# Mutations in a minibinder against EsV-1-42

The target is EsV-1-42.

Target sequence: MTTYKAFNSMLSEFFRDLADTFDEYTIIMDAKVMLDGVISTDDCSTVPMETFVDVFKPHAELIMAKDPSLFDVCEIPMITGGDFDMAKEWKDLEEDNREAIWNYIQQLFLTGTTILSMSGELLNSIEQLANGCMKKVENGELTESQAQDPMIILQEIMQNTELMSALNTKKGLN

Starting binder: SFELTEEQVKELVESIMERAEKSGNPNIIILVLAIVEAAEELNSDDIEEAFEKIMEIVEEVEKERKQ

This is the structural model for those sequences.
């Protein structure tokens, strides 16, 4: 499932950037090495996503508000124990680093909670849409950049009658 | 379930656009869907109208980035 692969790739990128920012803390690089080991065994593993969402789900409002009190109540998954304390380090971070960390946490959280809430049938429809976009890139109908442009993606979703019908059914049931 | 303000939606769209080339196509699709669902109160009861309103925000962000 390429959606799980995309989540795992973004999480590995997050851990790499954290390790670069906090290069004095070996626990962060150790977590990245552990994560990359899981991915090398199965890059579509659901375990990193399930772990991330289980930890952060109770704190959704803090995440979306970018409220640093989040770090007083939970640790970043897999980066636990040792002497690293994000709550302590937060006050010395530059604004660009704080913003980058929030963007990672918010995108990983939104991606993870959304994927885990979807039926296998809906996820298959999303995969088919993604494959269709990739075929358009291969055919020269889109550039790679266009195939990842939110405007183009919105248009592709809205034109997909099966996907829009499935989304309307989910909304009507809730 | 949680709600997003219009400003939060715009910030998320900006973040997605900055990361687009790194995120991969399936991830962008999921993020767009998550934003539409989370912004339902903001946009309307009709999912097609919600998508149209999010598209307007994306257009606004694209214009601002070209300054």
């Amino acid at each position: 499932m390429t959606t799980y692969k995309a989540f795992n790739s973004m999480l590995s990128e997050f851990f790499r950037d954290l390790a670069d920012t906090f290069d004095e803390y070996t626990i962060i690089m150790d977590a990245k090495v552990m994560l990359d080991g899981v991915i090398s065994t199965d890059d579509c593993s659901t375990v990193p996503m399930e772990t991330f969402v289980d930890v952060f789900k109770p704190h959704a409002e803090l995440i979306m508000a970018k409220d640093p009190s989040l770090f007083d109540v939970c640790e970043i998954p897999m980066i636990t124990g040792g002497d690293f304390d994000m709550a302590k380090e937060w006050k010395d971070l530059e604004e660009d680093n704080r913003e980058a960390i929030w963007n990672y946490i918010q995108q990983l959280f939104l991606t993870g909670t959304t994927i885990l809430s979807m039926s296998g049938e809906l996820l298959n429809s999303i995969e088919q849409l993604a494959n269709g976009c990739m075929k358009k890139v291969e055919n020269g109908e889109l550039t790679e950049s266009q195939a990842q442009d939110p405007m183009i993606i919105l248009q592709e979703i809205m034109q997909n009658t099966e996907l829009m019908s499935a989304l309307n059914t989910k909304k009507g049931l809730n | 379930s949680f709600e997003l303000t219009e400003e939060q939606v715009k910030e998320l769209v900006e973040s997605i656009m900055e990361r687009a080339e790194k995120s991969g196509n399936p991830n962008i699709i999921i993020l767009v869907l998550a934003i539409v669902e989370a912004a339902e109160e903001l946009n309307s009861d009709d999912i097609e109208e919600a998508f149209e309103k999010i598209m307007e925000i994306v257009e606004e962000v694209e214009k601002e980035r070209k300054q």

All structures and binding effects here are computed predictions; nothing has been measured.

## Variant 1

The model suggests that M17F with E48M leaves affinity far lower than before. In the starting design, the first parent, Met17 rests on target Pro150, while Glu48 only grazes target Met158 and Met164. The variant has no reliable placement, so neither mutation can be singled out. The parent stays.

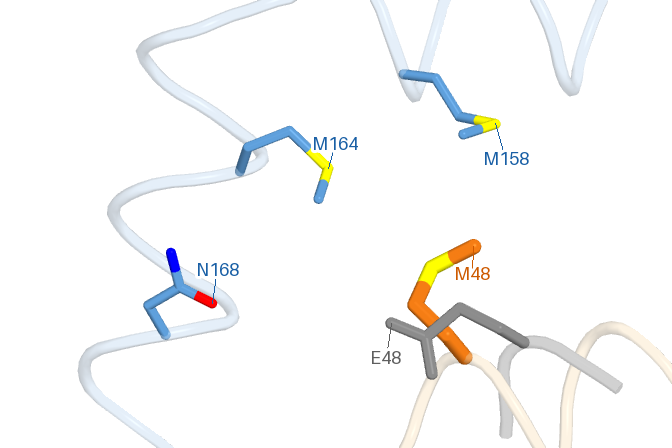
E48M near target Met158, Met164 and Asn168, with the old side chain gray, the new one orange and target residues blue. These views use one predicted model apiece and draw its polar contacts as dashes; the text goes by what most predictions agree on, which may be fewer bonds.

## Variant 2

I30V with V32P — predicted call: much worse. Binder Ile30 sits among target Thr111, Thr114, Ile115 and Ile126, and Val32 meets target Pro150, Ile153 and Leu154. Valine shortens the first side chain, and proline may disrupt helix 2. No dependable complex emerges, and both are dropped.

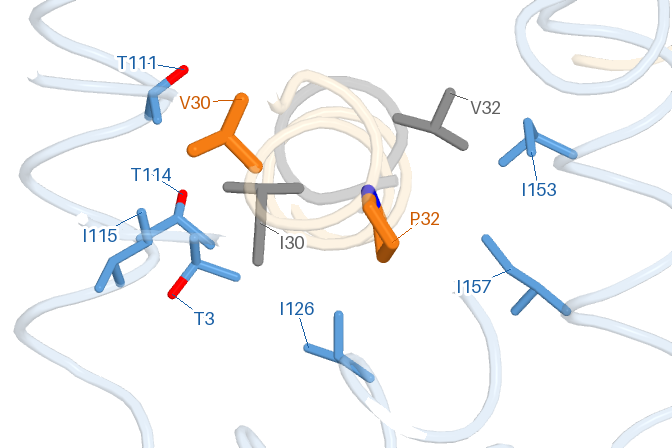
I30V and V32P overlaid on the parent's pose, near target Thr111, Ile126 and Ile153.

## Variant 3

E48K: a far worse binder, by prediction. Glu48, in helix 3, only skims target Met158 and Met164, yet reversing its charge leaves the binding mode uncertain. Such faint contacts do not explain the loss. Glu48 stays.

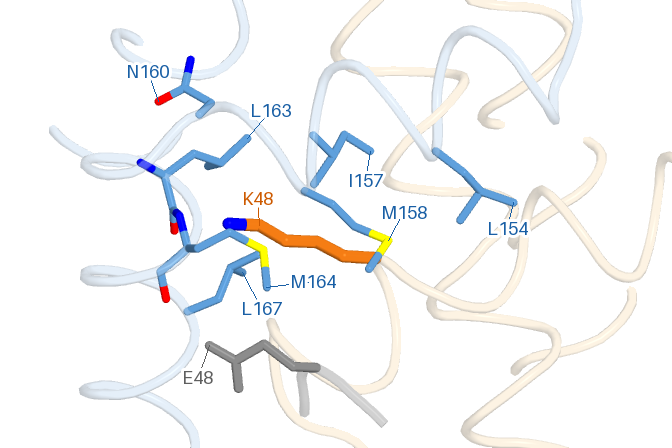
E48K overlaid on the parent's pose, near target Met158 and Met164.

## Variant 4

With D46E, the binder is expected to bind far more weakly than the parent. Asp46 lies in a loop, brushing target Lys171. Glutamate keeps the charge and adds a methylene, but the model cannot place the variant convincingly. The contacts offer no reason, and Asp46 remains.

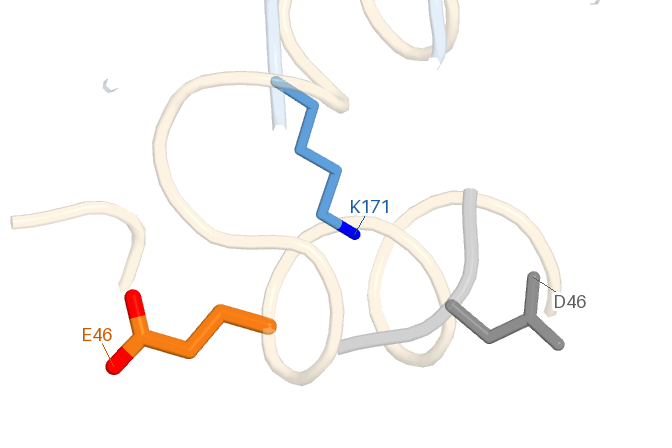
D46E overlaid on the parent's pose, beside target Lys171.

## Variant 5

F2L and N25D modify the binder, and its predicted affinity falls sharply. Phe2 lies against target Ala60, Met64, Phe109 and Leu110; Asn25 hardly reaches target Gln148. Leucine may cover that nonpolar patch less well, though the added charge could also matter. The pose becomes unreliable, and neither is kept.

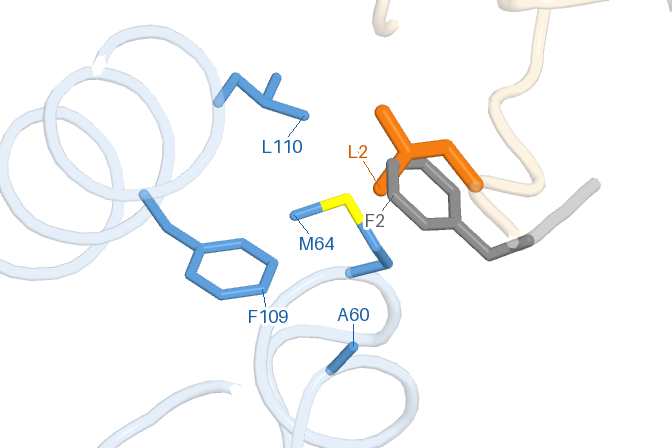
F2L among target Ala60, Met64, Phe109 and Leu110.

## Variant 6

The model suggests that L31M with E62Q leaves affinity higher than before. The binder shifts: Leu31 lay against target Gln107, whereas Met31 meets target Gln148, Pro150 and Ile153. Gln62 hydrogen-bonds to target Asp149, replacing a close pairing of negative charges. Binder Ile28 also moves from target Ile153 to Ala130, Cys133 and Met134. New packing, relieved repulsion or both may be responsible. This becomes the parent.

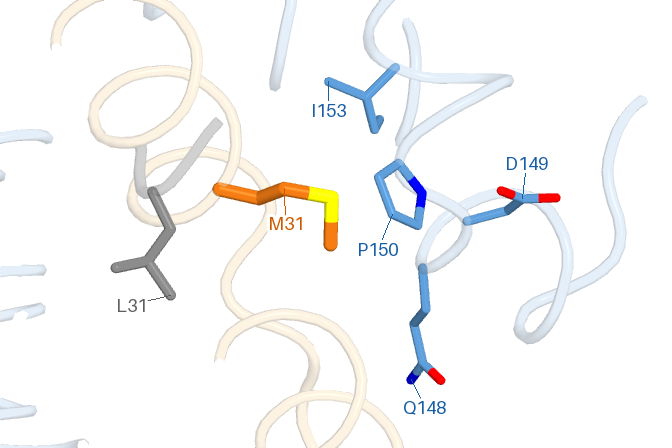
L31M with the old binder overlaid on the new pose, near target Gln148, Pro150 and Ile153.

## Variant 7

Q62I — predicted call: little difference. The hydrogen bond to target Asp149 disappears and Ile62 finds no steady partner, while binder Leu33 and Glu37 gain contacts with target Thr114 and Thr113, respectively. Being uncharged may matter more here than making that bond. Gln62 stays.

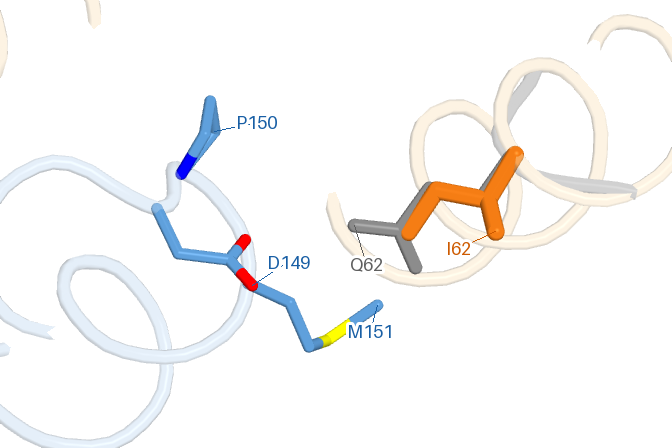
Q62I near target Asp149, Pro150 and Met151.

## Variant 8

I29E: a better binder in the model. Like Ile29, Glu29 nestles against target Thr2, Thr3 and Ala130, and it adds a hydrogen bond to Thr2, despite lying near negatively charged target Glu127. A backbone hydrogen bond forms between binder Ile47 and target Asn168, while one between binder Ser44 and target Lys171 is lost. The Thr2 bond may help in this setting. Glu29 is carried forward.

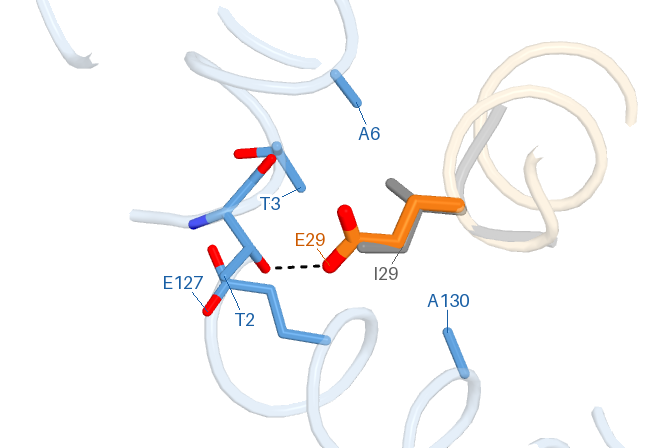
I29E near target Thr2, Thr3, Glu127 and Ala130.

## Variant 9

With D46E and F51M, the binder is expected to bind much more weakly than the parent. Phe51 covers target Leu154, Ile157, Met158, Met164 and Leu167, while Asp46 grazes target Asn168 and Lys171. No trustworthy pose results. D46E was already damaging alone, so the loss says little about Met51. Both are discarded.

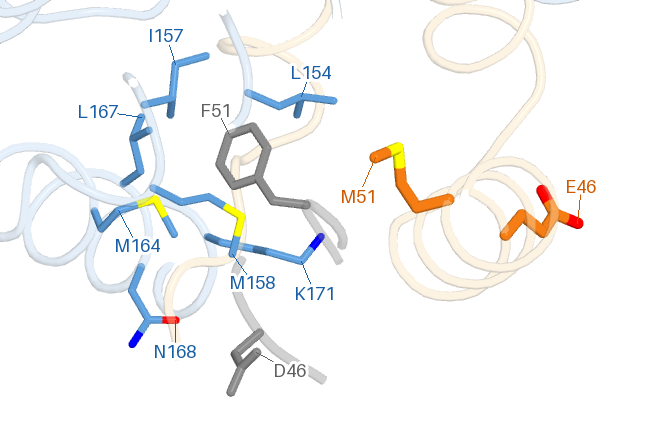
F51M and D46E overlaid on the parent's pose, near target Leu154, Met164 and Lys171.

## Variant 10

L12Q and I54M go in together, and predicted affinity drops steeply. Binder Leu12 contacts target Leu110, and Ile54 contacts target Leu154. A polar amide and a more flexible chain may suit these leucines, or the binder's own core, less well, but the complex is too uncertain to tell. The parent stands.

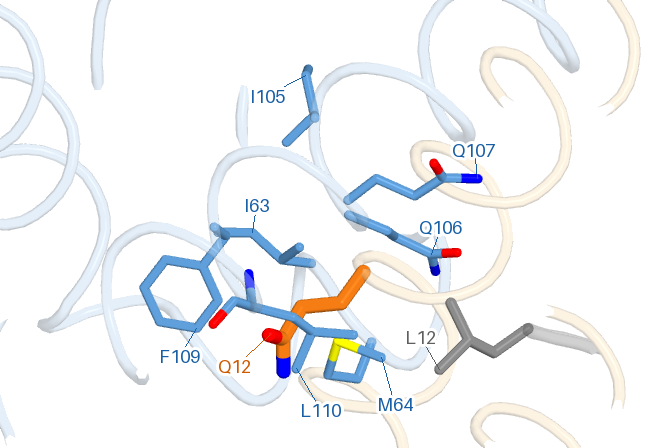
L12Q overlaid on the parent's pose, near target Gln106, Phe109 and Leu110.

## Variant 11

The model suggests that S23T with S44G leaves affinity lower than before. Ser23 had no steady partner, and Thr23 just reaches target Glu13. Gly44 makes a backbone hydrogen bond to target Lys171, which Ser44 only brushed. Binder Val36 gains target Met118, but Leu33 loses target Thr111 and Ile47 loses its bond to target Asn168. These losses, or a looser loop, may outweigh the gains. Neither mutation is retained.

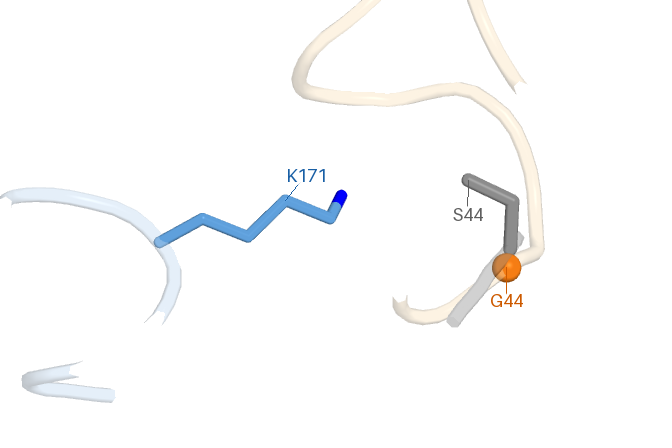
S44G beside target Lys171.

## Variant 12

A34N with E37G — predicted call: better. Ala34 scarcely reached target Leu110 and Thr111; Asn34 fits against target Gln107 and Leu110 and hydrogen-bonds to Thr111. Gly37 gives up most of glutamate's contact, including a hydrogen bond to target Thr114. Binder Gln8 also gains a bond to the backbone of target Met64. Asparagine plausibly suits this partly polar surface, and glycine may make room, but their effects cannot be separated. This is the new parent.

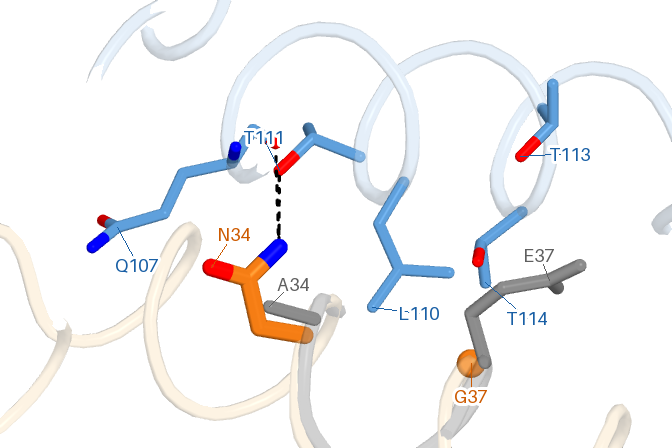
A34N and E37G near target Gln107, Leu110, Thr111 and Thr114.

## Variant 13

E29I with E40L: essentially no change in predicted binding. Ile29 loses the hydrogen bond to target Thr2, but escapes target Glu127's charge and adds contact with target Ala6. Leu40 gives up the salt bridge to target Lys170 while keeping the backbone bond to target Lys171. Glutamate's earlier advantage at position 29 may depend on context, or Leu40 may compensate. The parent stays.

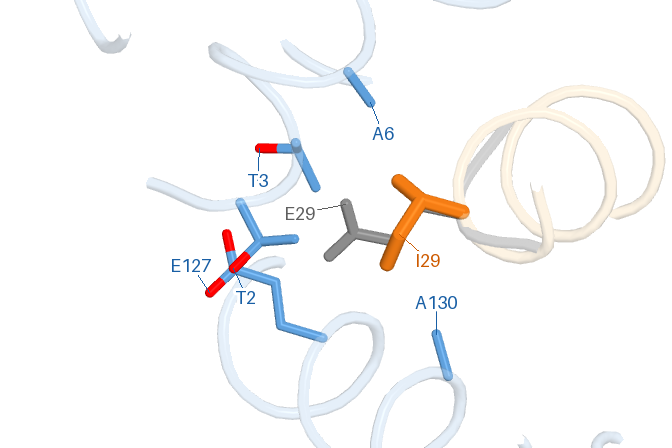
E29I near target Thr2, Thr3, Ala6 and Ala130.

## Variant 14

With E29L and F51E, the binder is expected to bind about as strongly as the parent. Leu29 loses the bond to target Thr2 but extends its packing to target Met1, Ala6, Ile126 and Glu127. Glu51 retains target Leu154, Met158 and Met164 but loses Ile157 and Leu167. A gain at one site may offset a cost at the other, since a charge seems ill suited to that nonpolar patch. Neither is adopted.

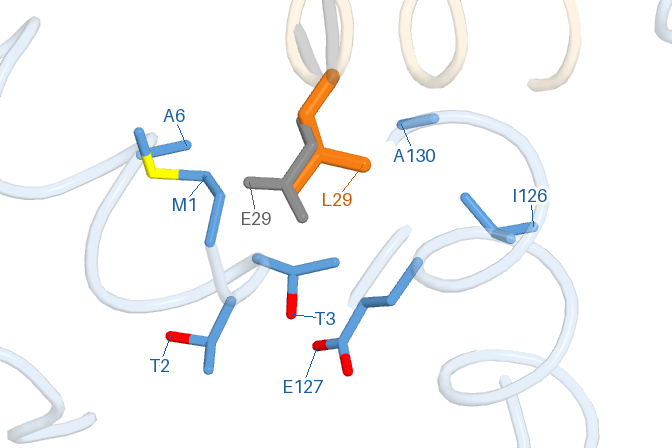
E29L near target Met1, Thr2, Ala6 and Ile126.

## Variant 15

F2L and G37T alter the binder, and modelled affinity falls a long way. Phe2 now spans target Ala60, Met64, Phe109, Leu110 and Thr113, while Gly37 sits lightly by target Leu110 and Thr114. The variant has no credible pose. This second setback involving F2L suggests the ring matters, though threonine might also crowd the interface. Both are set aside.

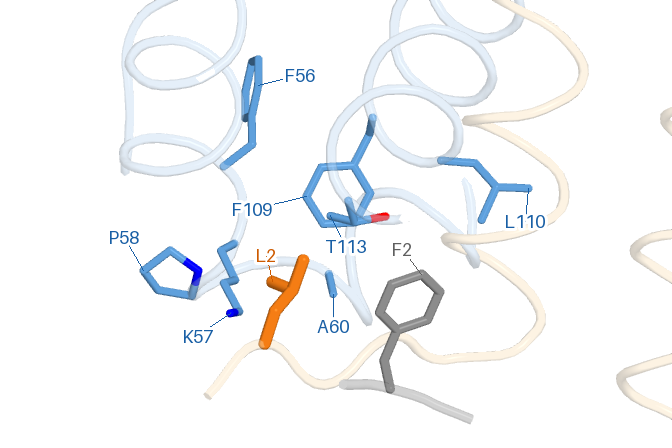
F2L overlaid on the parent's pose, near target Ala60, Phe109 and Leu110.

## Variant 16

The model suggests that N27Y leaves affinity far lower than before. Asn27, in the loop before helix 2, makes only glancing contact with target Ala6. With tyrosine, the binder's position is unresolved. A bulky ring may not fit, or asparagine may support the helix's start. Asn27 stays.

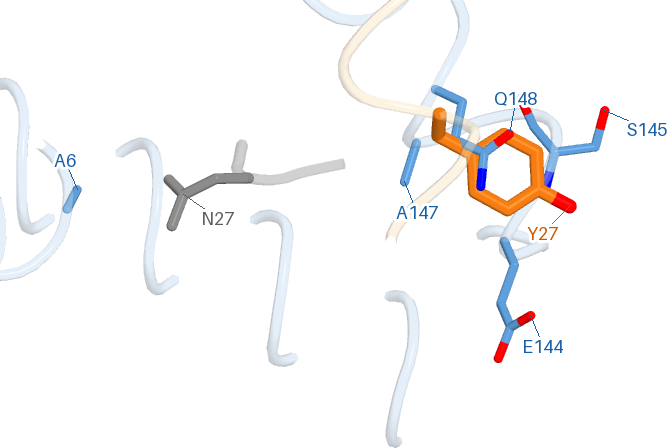
N27Y overlaid on the parent's pose, near target Ala6, Ala147 and Gln148.

## Variant 17

M31Q with F51L — predicted call: much worse. Met31 lies on target Gln148, Pro150 and Ile153, and Phe51 on the patch around target Leu154 and Met164. The variant cannot be placed reliably. Since Glu51 was tolerated alongside Leu29, losing the ring need not be the cause; polar Gln31 is also a candidate. The parent is unchanged.

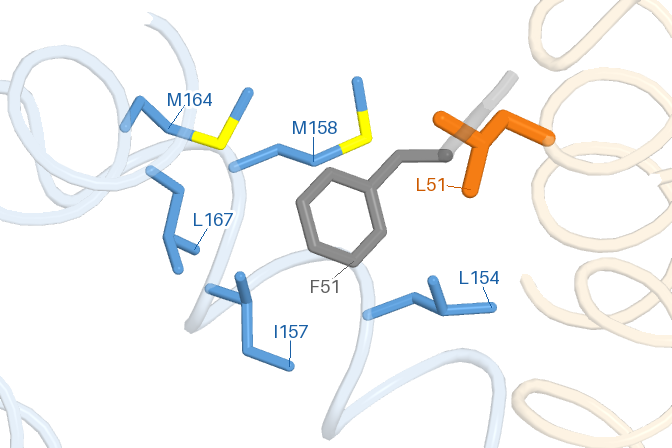
F51L overlaid on the parent's pose, near target Leu154, Met158 and Met164.

## Variant 18

N27I with E52I: a far worse binder, as computed. Binder Asn27 and Glu52 only brush target Ala6 and Met158, respectively, and the variant has no well-defined pose. As with tyrosine, replacing Asn27 may disturb the loop, though E52I could contribute. Neither is kept.

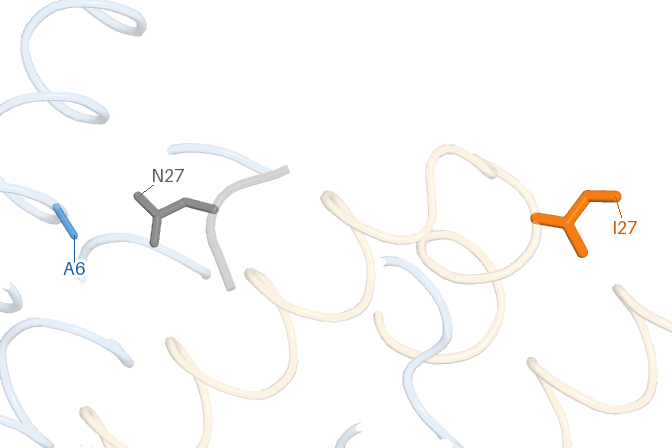
N27I overlaid on the parent's pose, beside target Ala6.

## What the target wants

The best design is variant 12, carrying I29E, L31M, A34N, E37G and E62Q. It is predicted to bind far better than the start, with a confidently modelled interface.

Final binder: SFELTEEQVKELVESIMERAEKSGNPNIEIMVLNIVGAAEELNSDDIEEAFEKIMEIVEEVQKERKQ

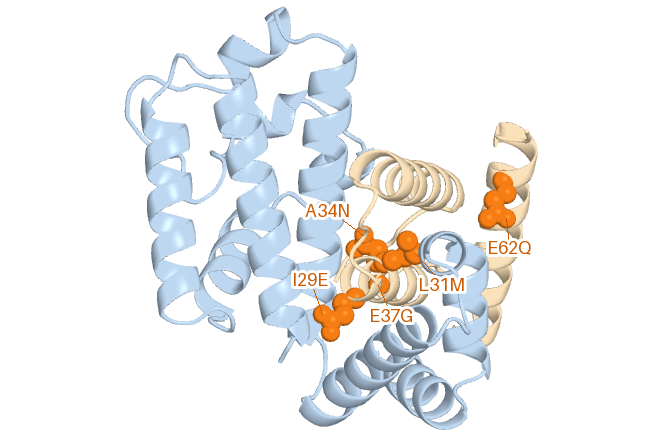
The final complex, with the target pale blue, the binder pale orange and side chains that differ from the start as orange spheres.

The predictions favor broad nonpolar packing. In the binder's helix 2, Ile28, Ile30, Val32 and Leu33 cover target residues including Met10, Ile115, Ile126 and Met134. Binder Met31, Ile35, Phe51, Ile54, Met55 and Val58 line the target surface from Pro150 to Leu167, and Phe2 covers target Met64, Phe109 and Leu110. Many of these roles rest on contacts alone, and Phe51 is replaceable in at least one pairing.

Around that packing, the model favors an uncharged residue at binder position 62, facing target Asp149, and Asn34 paired with Gly37 beside target Leu110 and Thr111. Position 29 benefits from glutamate near target Thr2, though isoleucine and leucine match it in combination with other mutations.

The predictions argue against N27Y, D46E and E48K, each very costly alone despite little contact with the target. Proline within helix 2 and leucine in place of Phe2 also look risky, although both appear only in double mutants.